Antibody swaps against a bacterial PadR-family regulator

The target is a bacterial protein with a PadR transcription regulator N-terminal domain: MDEGLLDNWTTQLRKGLLELCVLNALAGRRMYGYDIVRTLRGVEGLVITEGTIYPLLSRLRRDGWVQSALEESSSGPARKYYELTPVGRGVRERMNSVWAKIVDGVRGLQSGISMENGQNGQTH

The starting design is an antibody Fv: VH: EVQLQQSGPELEKPGASVKISCMASGYTADKDRINWVKQSNGKSLEWIGNIFLDDGDTRYNQKFKDKATLTVDKSSSTAYMQLKSLTSEDSAVYYCAREYSGGSESDFQIYWGQGTSVTVSS VL: DIVMTQSPATLSVTPGDRVSLSCRASQSITNLLHWYQQKSHESPRLLIKYASESGIPSRFSGSGSGSDFTLSINSVEPEDVGVYYCQNVLGRVKTFGSGTKLEIK

Structure prediction before any mutation:
């Protein structure tokens, strides 16, 4: 019963973070879609497929956060790479800031519960 | 050199539709977007949405999603905006603006059309 | 939507003055702000991109990041008369400020 509840909660949490993870993966570099999938699979617990990533990349392009271009290859067909636009870099910065505040808020609630048990919770 | 030529002034009745054209001349790139902007009372600027010239992908300001429809004819390098169910609040000057962007801030360029006046009379 | 607040609404100046126009965003937009100039009976023209990229002519400059931005005119010339708009380009809706009208005394 409760393991099924935790799996569903974890799934919804990962779905909410996927855009941020893609933007972070593209920070400071260009990537082919397959490489984005491979990079994100390295994040523990994040389940990602090509069927998930390409619709997301299309949406990010439409929003102006990501741009793509074909890169000619001497050893095969041209491949499409992705990179952040200046707008995408700004969105990434703002989303990371929001994420950091959420993390701090959750930690504050955890510390308040711990401090209720009688220990000094001074931080830093 | 990139230039945009918009269609001429429109005078319409409430409830009608109007279609404004925006023709791009000069060299075109596959990453170009045409933005549409409404200017009311000679001052207030509102972004309506944009459309990619290469594949017609669109994005709308939610405020205009049920008012405006953006399309392109790639063969003539012409973007269109249709306004439907016109009311007096739709009376404004409408601009198209051609945007180039890429991965660098220095890539960004934007060029504006001359504007199209739409007047909706009772 | 991110609200862009410009001040003052009108700025009356003498040629040669150094002036500053203010634009404030309702939340941080990093440097994702453009400045436009619109002269009477003309279309808007891009003046400054990404808050601080150099303007043309060079007497125009932009500064700021986050939520507070400034357009500066080093030495105002008569041809600078017009309305100046800031635009947020971070948000999904690319919102404009209400404009600052620059006029000569």
């Amino acid at each position: 019963m409760d393991e099924g509840l935790l799996d569903n909660w974890t799934t919804q949490l990962r779905k909410g973070l996927l855009e941020l993870c893609v933007l972070n993966a593209l920070a400071g570099r260009r990537m082919y879609g397959y490489d984005i999938v491979r990079t994100l699979r390295g994040v523990e617990g994040l389940v990602i497929t090509e069927g998930t990533i390409y619709p997301l990349l299309s949406r990010l392009r439409r929003d102006g956060w990501v741009q793509s271009a074909l890169e000619e290859s001497s050893s095969g067909p041209a491949r499409k790479y992705y990179e952040l636009t200046p707008v995408g870099r700004g969105v990434r910065e703002r989303m990371n800031s929001v994420w950091a505040k959420i993390v701090d808020g959750v930690r504050g609630l955890q510390s308040g519960i711990s401090m209720e048990n009688g220990q000094n919770g001074q931080t830093h | 050199e990139v230039q945009l030529q918009q269609s001429g002034p429109e005078l319409e009745k409430p409830g009608a539709s109007v279609k404004i054209s925006c023709m791009a001349s000069g060299y075109t790139a596959d990453k170009d977007r045409i933005n549409w902007v409404k200017q009311s009372n000679g001052k207030s600027l509102e972004w309506i949405g944009n459309i990619f010239l290469d594949d017609g992908d669109t994005r709308y300001n939610q405020k205009f999603k049920d008012k405006a429809t953006l399309t392109v004819d790639k063969s003539s390098s012409t973007a269109y905006m249709q306004l439907k169910s016109l009311t007096s609040e739709d009376s404004a000057v409408y601009y198209c603006a051609r945007e180039y962007s890429g991965g660098s801030e220095s890539d960004f360029q934007i060029y504006w059309g001359q504007g199209t006046s739409v007047t909706v009379s009772s | 939507d991110i609200v862009m607040t410009q001040s003052p609404a009108t700025l009356s100046v003498t040629p040669g003055d150094r002036v500053s126009l203010s634009c404030r965003a309702s939340q941080s937009i990093t440097n994702l702000l453009h400045w436009y100039q619109q002269k009477s009976h003309e279309s808007p023209r891009l003046l400054i991109k990404y808050a601080s990229e150099s303007g043309i002519p060079s007497r125009f400059s932009g500064s700021g990041s986050g939520s507070d931005f400034t357009l500066s005119i080093n030495s105002v010339e008569p041809e600078d008369v017009g309305v100046y708009y800031c635009q947020n380009v971070l948000g999904r809706v690319k919102t404009f400020g209400s404009g600052t009208k620059l006029e000569i005394k």

Numbering is sequential along each chain. Binder residues carry VH or VL, and unprefixed residues belong to the target. All structures and outcomes here are model predictions, untested by experiment.

The site spans two helical stretches, one bearing R61, R62 and D63, the other running from P86 to R94, with W65, Q67 and E83 on nearby loops and strands. At the start, VH D54, D55 and D57 form salt bridges with R61, while VH R59 and VL R92 pair with D63. The light chain lies against P86, V87, G90 and V91 and hydrogen-bonds to R94. Each round is compared with the working design, the best so far.

Round 1 tries VH E105→I + VL L32→W, and the variant ranks far lower. Originally both residues rest on P86, and VL L32 also covers V87 and G90. The variant has no reliable pose. Tryptophan may be too bulky here, but the lost glutamate could also matter.

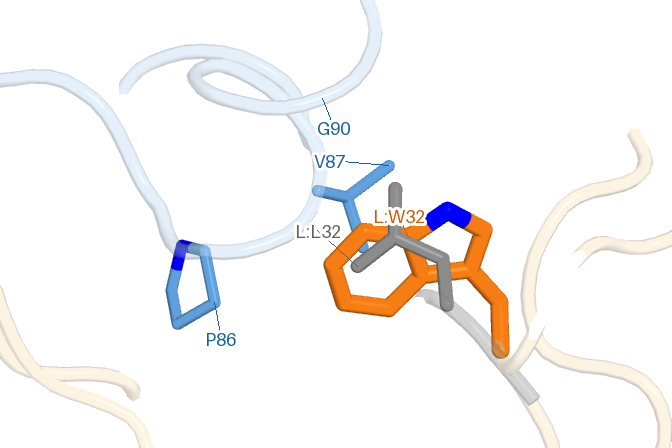
VL L32→W beside target P86, V87 and G90, with the old side chain gray, the new one orange and the target blue. The close-ups each come from a single predicted structure, whose polar contacts are dashed; the description keeps to bonds found in a majority of the models.

Round 2, VH T58→Q + VL L32→Q, scores far below the working design. VH T58 only grazes R62, whereas VL L32 covers a nonpolar patch that plausibly suits a polar amide poorly. With no trustworthy complex to inspect, that remains a guess.

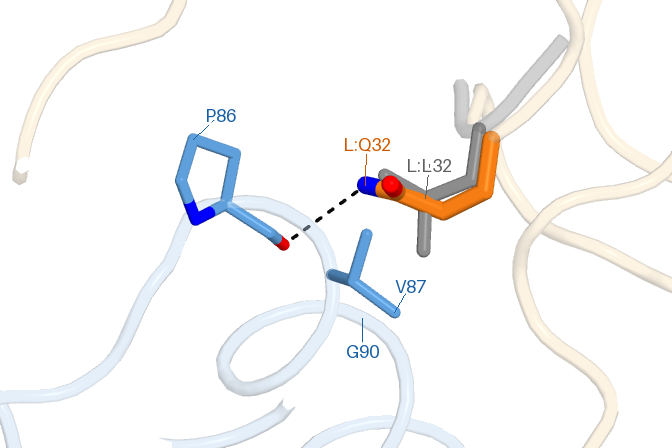
VL L32→Q with target P86, V87 and G90.

In round 3, VH K31→F + VH R33→F ranks much lower. These CDR-H1 residues sit at the edge of contact, VH K31 near Q67 and S68, VH R33 near R61 and G64. The variant cannot be placed confidently, perhaps because aromatic rings fit badly on this polar surface.

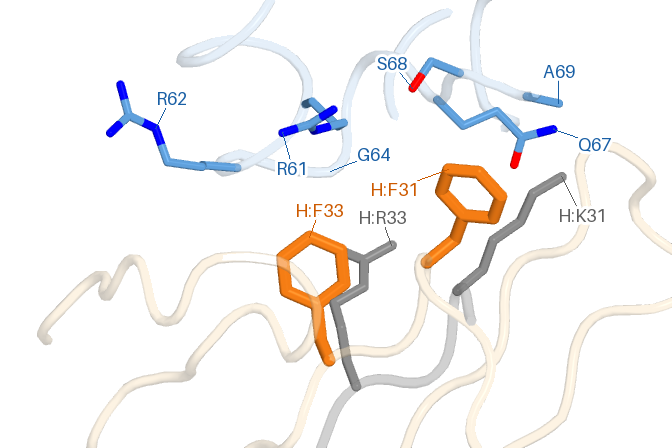
VH K31→F + VH R33→F near target R61, R62, Q67 and S68.

Round 4 pairs VH K31→F + VL L90→F and scores far below the working design. VL L90, in CDR-L3, normally leans on V91, and a ring might crowd it. The new pose is uncertain, so neither swap can be singled out.

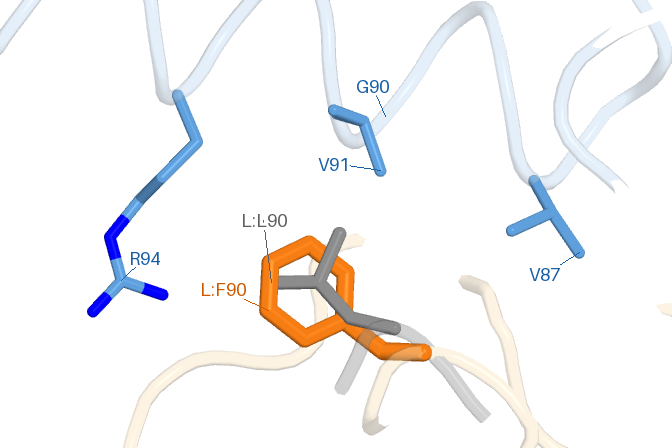
VL L90→F among target V87, G90, V91 and R94.

With VL T30→R + VL Y50→F, round 5 ranks lower. The arginine keeps threonine's contact with G90 and adds a salt bridge to E93, while phenylalanine sits on P86 as tyrosine did. These contacts do not explain the drop, and they show that a new salt bridge need not improve a design.

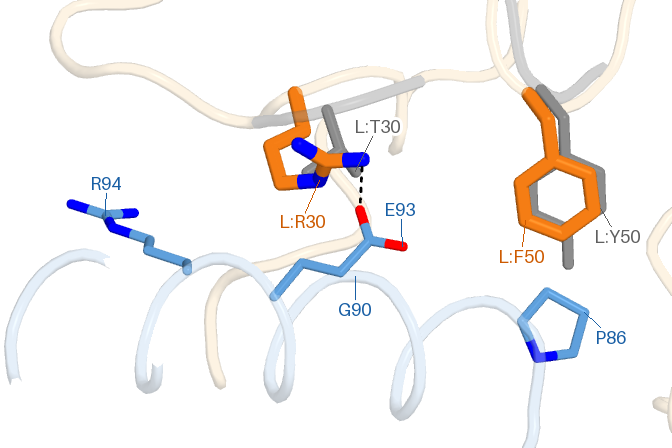
VL T30→R + VL Y50→F with target P86, G90, E93 and R94.

Round 6 makes VH F52→I + VH S104→R, which scores below the working design. Isoleucine still touches R61, though it lacks a flat ring to lay against the arginine. VH S104 skirted P86 and R89, and its replacement finds no lasting partner. VH R33 and VH E105 gain polar contacts, but VH G103 loses its backbone hydrogen bond to R89, a possible cost.

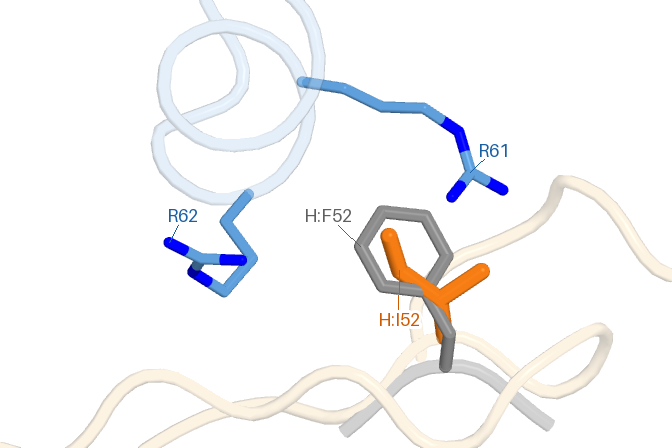
VH F52→I next to target R61 and R62.

Round 7 tries VH G103→S, and it ranks higher. This CDR-H3 position keeps its backbone bond to R89 and now has a side chain to set against E83. The added contact, and perhaps a less flexible loop, may account for the gain. Across the interface, VL S28 and VL T30 settle against R94 as VL Q27 lets go of it. This becomes the working design.

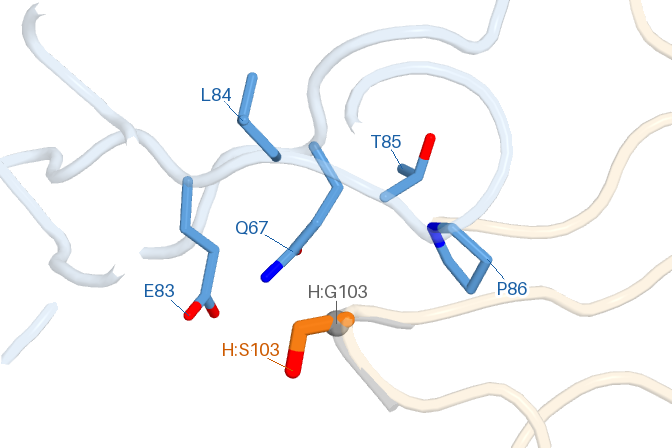
VH G103→S near target Q67, E83, T85 and P86.

In round 8, VH K31→N scores below the working design. The lysine there hydrogen-bonds to Q67, while asparagine stays against Q67 but bonds to the S68 backbone instead. VH D30 and VH E105 pick up contacts with R61 and R89 respectively, yet VH S103 loses both E83 and R89, which may outweigh them.

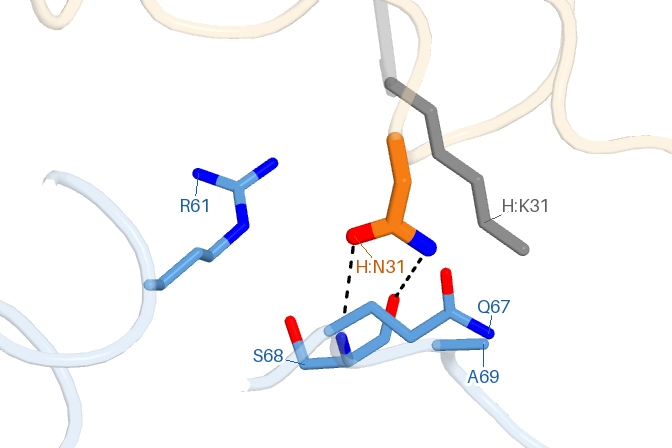
VH K31→N with target R61, Q67, S68 and A69.

Round 9, VH R33→K + VH G102→L, ranks far lower. VH R33 lightly brushed the stretch from R61 to G64, and lysine reaches only G64. Leucine makes no stable contact where glycine lay close to Q67, T85 and P86. VH K31 loses its bond to Q67 and VH S103 loses E83 and R89, suggesting that both loops are disturbed.

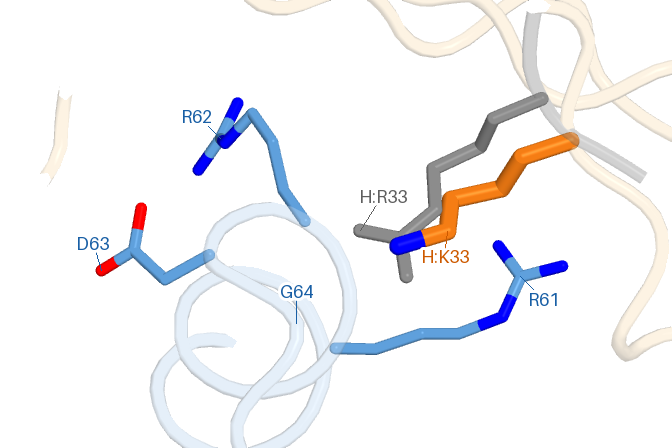
VH R33→K beside target R61, R62, D63 and G64.

For round 10 the swaps are VL S28→N + VL E53→Q, and the result scores above the working design. Like serine, asparagine lies against R94 and bonds to it through its own backbone. VL position 53 has no persistent target contact either way. The contacts leave the gain unexplained, and both swaps are carried forward.

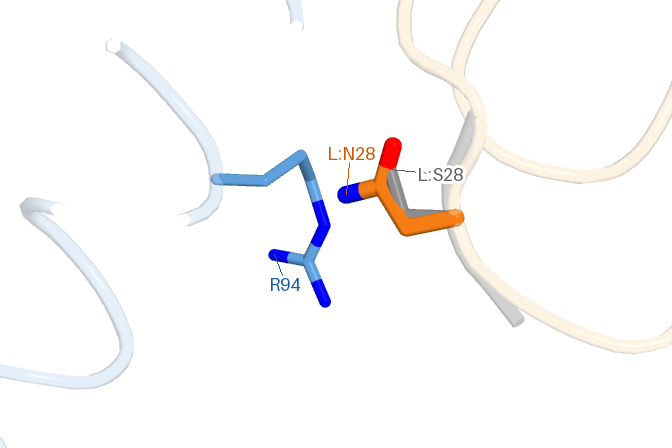
VL S28→N with target R94.

Round 11 tests VH G102→E, which ranks lower. Glycine's light touch on Q67, T85 and P86 disappears, and neighboring VH S103 again loses E83 and R89. Since leucine accompanied the same loss, this position may need glycine's small size or backbone freedom.

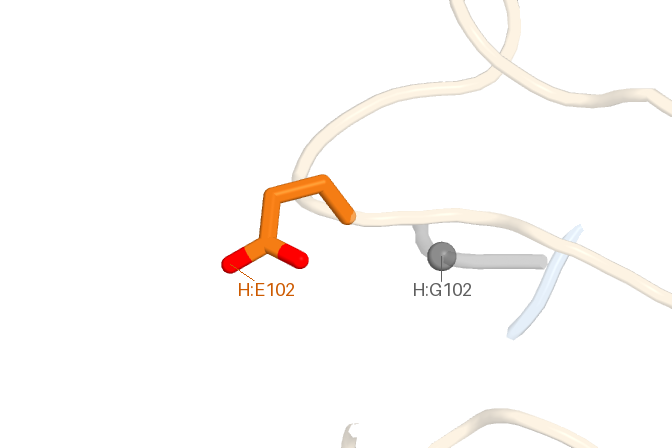
VH G102→E, with the old binder laid onto the new pose and no target residue near enough to draw.

In round 12, VH S103→A + VL T30→V ranks about level with the working design, which stays unchanged. Alanine preserves the E83 contact and the backbone bond to R89. Valine keeps threonine's contacts with G90 and R94 and adds E93. Neither hydroxyl seems essential, although the two effects could offset each other.

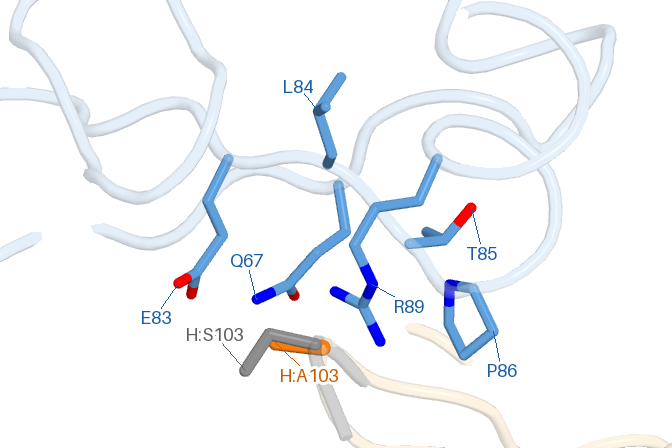
VH S103→A with target E83, P86 and R89.

Round 13 makes VL L90→N and scores far below the working design. Leucine fits against V91 and R94, whereas asparagine only skims W65, V87 and V91. A polar side chain of similar size apparently cannot replace that nonpolar contact.

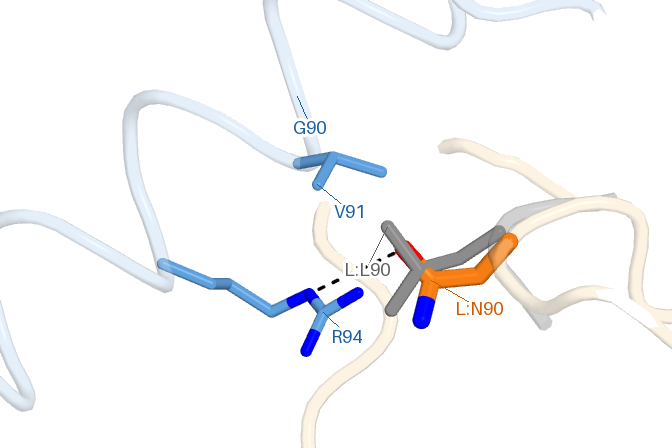
VL L90→N near target G90, V91 and R94.

Round 14, VH R33→W + VL N28→K, ranks much lower. No dependable pose emerges. Tryptophan might crowd the R61 to G64 stretch that arginine only brushed, and lysine brings positive charge toward R94, where asparagine lay. Either could be responsible.

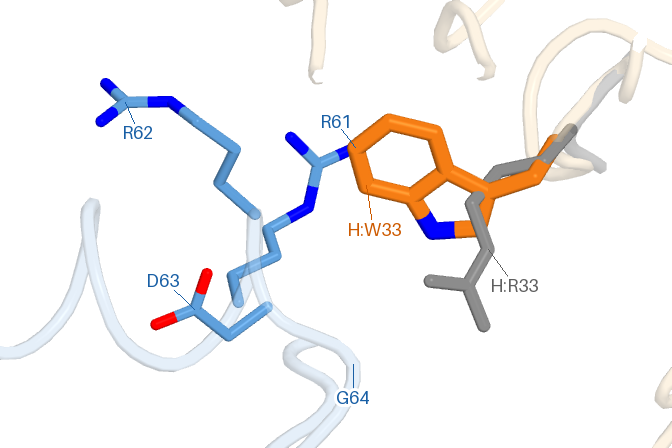
VH R33→W near target R61, R62, D63 and G64, with the variant laid onto the earlier pose.

With VL L90→W, round 15 scores far below the working design. Tryptophan retains V91 and R94 and also reaches G90, so lost contact is not the explanation. Alongside the phenylalanine and asparagine variants, this suggests the position needs leucine's shape as well as its nonpolar character.

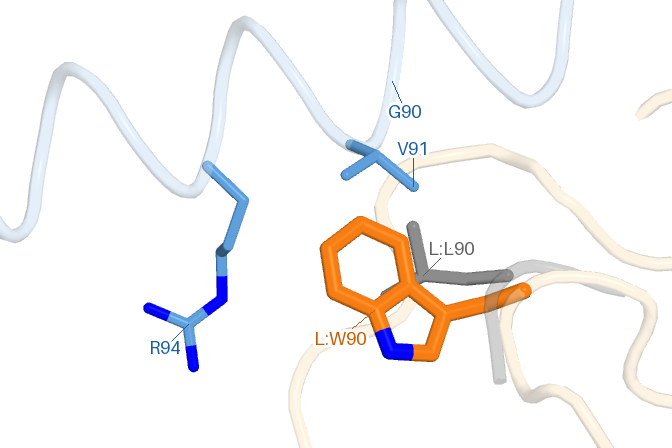
VL L90→W against target G90, V91 and R94.

Round 16 combines VH K31→N + VH R33→H, and the variant ranks higher. Asparagine keeps lysine's hydrogen bond to Q67 and adds bonds to R61 and the S68 backbone. Histidine bonds to the backbone of R62, which arginine merely brushed. VH D55 moves its salt bridge from R61 to R62, and VH F52 gains contact with R62 as VH R59 gives it up. Because VH K31→N alone ranked lower in round 8, it probably depends on the histidine, though the light chain has also changed since then. Both swaps join the working design.

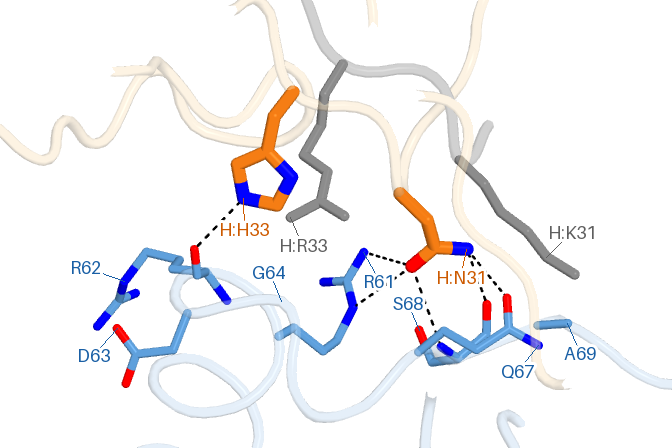
VH K31→N + VH R33→H with target R61, R62, Q67 and S68.

In round 17, VH N31→I + VL V89→I ranks far lower. Isoleucine cannot make asparagine's side-chain hydrogen bonds and only grazes Q67. VH H33 and VH D55 also lose their hold on R62. VL position 89 remains marginal to V87, so the VH swap is the likelier cause, though it is not isolated.

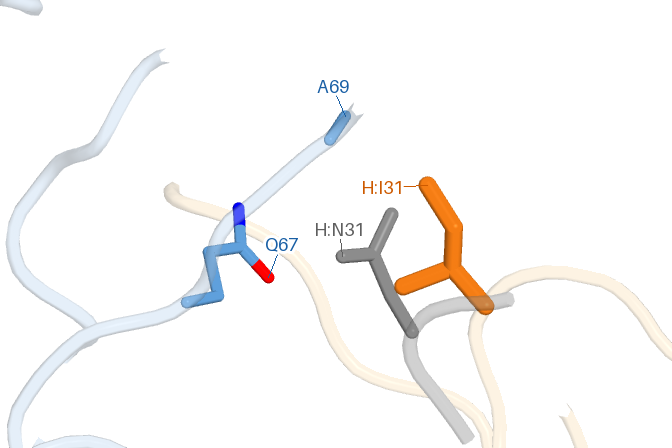
VH N31→I near target Q67 and A69, with the old binder laid onto the new pose.

The best design overall comes from round 16 and carries VH K31→N + VH R33→H + VH G103→S + VL S28→N + VL E53→Q. It ranks far higher than the start, with a confidently predicted interface.

Its sequence is: VH: EVQLQQSGPELEKPGASVKISCMASGYTADNDHINWVKQSNGKSLEWIGNIFLDDGDTRYNQKFKDKATLTVDKSSSTAYMQLKSLTSEDSAVYYCAREYSGSSESDFQIYWGQGTSVTVSS VL: DIVMTQSPATLSVTPGDRVSLSCRASQNITNLLHWYQQKSHESPRLLIKYASQSGIPSRFSGSGSGSDFTLSINSVEPEDVGVYYCQNVLGRVKTFGSGTKLEIK

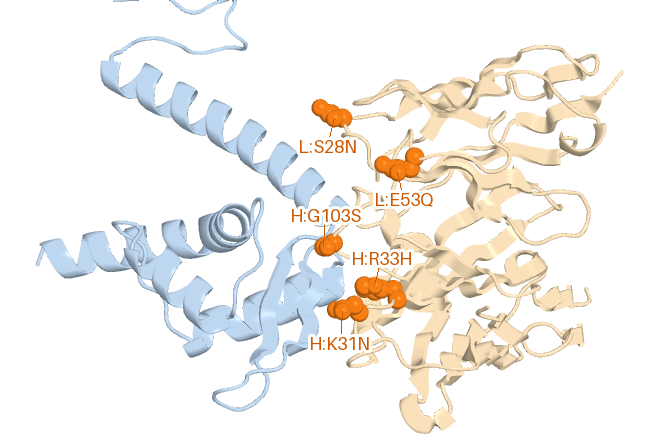
The whole final complex, with the target pale blue, the binder pale orange and the changed side chains as orange spheres.

Around R61, R62 and Q67, the predictions favor compact hydrogen-bonding residues, VH N31 together with VH H33. These work beside the ring of VH F52 and the acidic VH D54, D55 and D57, which meet the two arginines. VH R59 and VL R92 supply positive partners for D63. In CDR-H3, the preference is for glycine at VH 102 and a small residue at VH 103 that touches E83 and keeps the backbone bond to R89.

Along the helix from P86 to R94, the predictions favor moderate nonpolar side chains: leucine at VL 90 and, less certainly, at VL 32. VL Y50 covers P86, VL N28 holds R94, and threonine or valine appears to serve at VL 30. They weigh against aromatic or polar replacements for those leucines, large hydrophobic residues at VH 31 and VH 33, and new contacts that come at the expense of the hold on E83 and R89.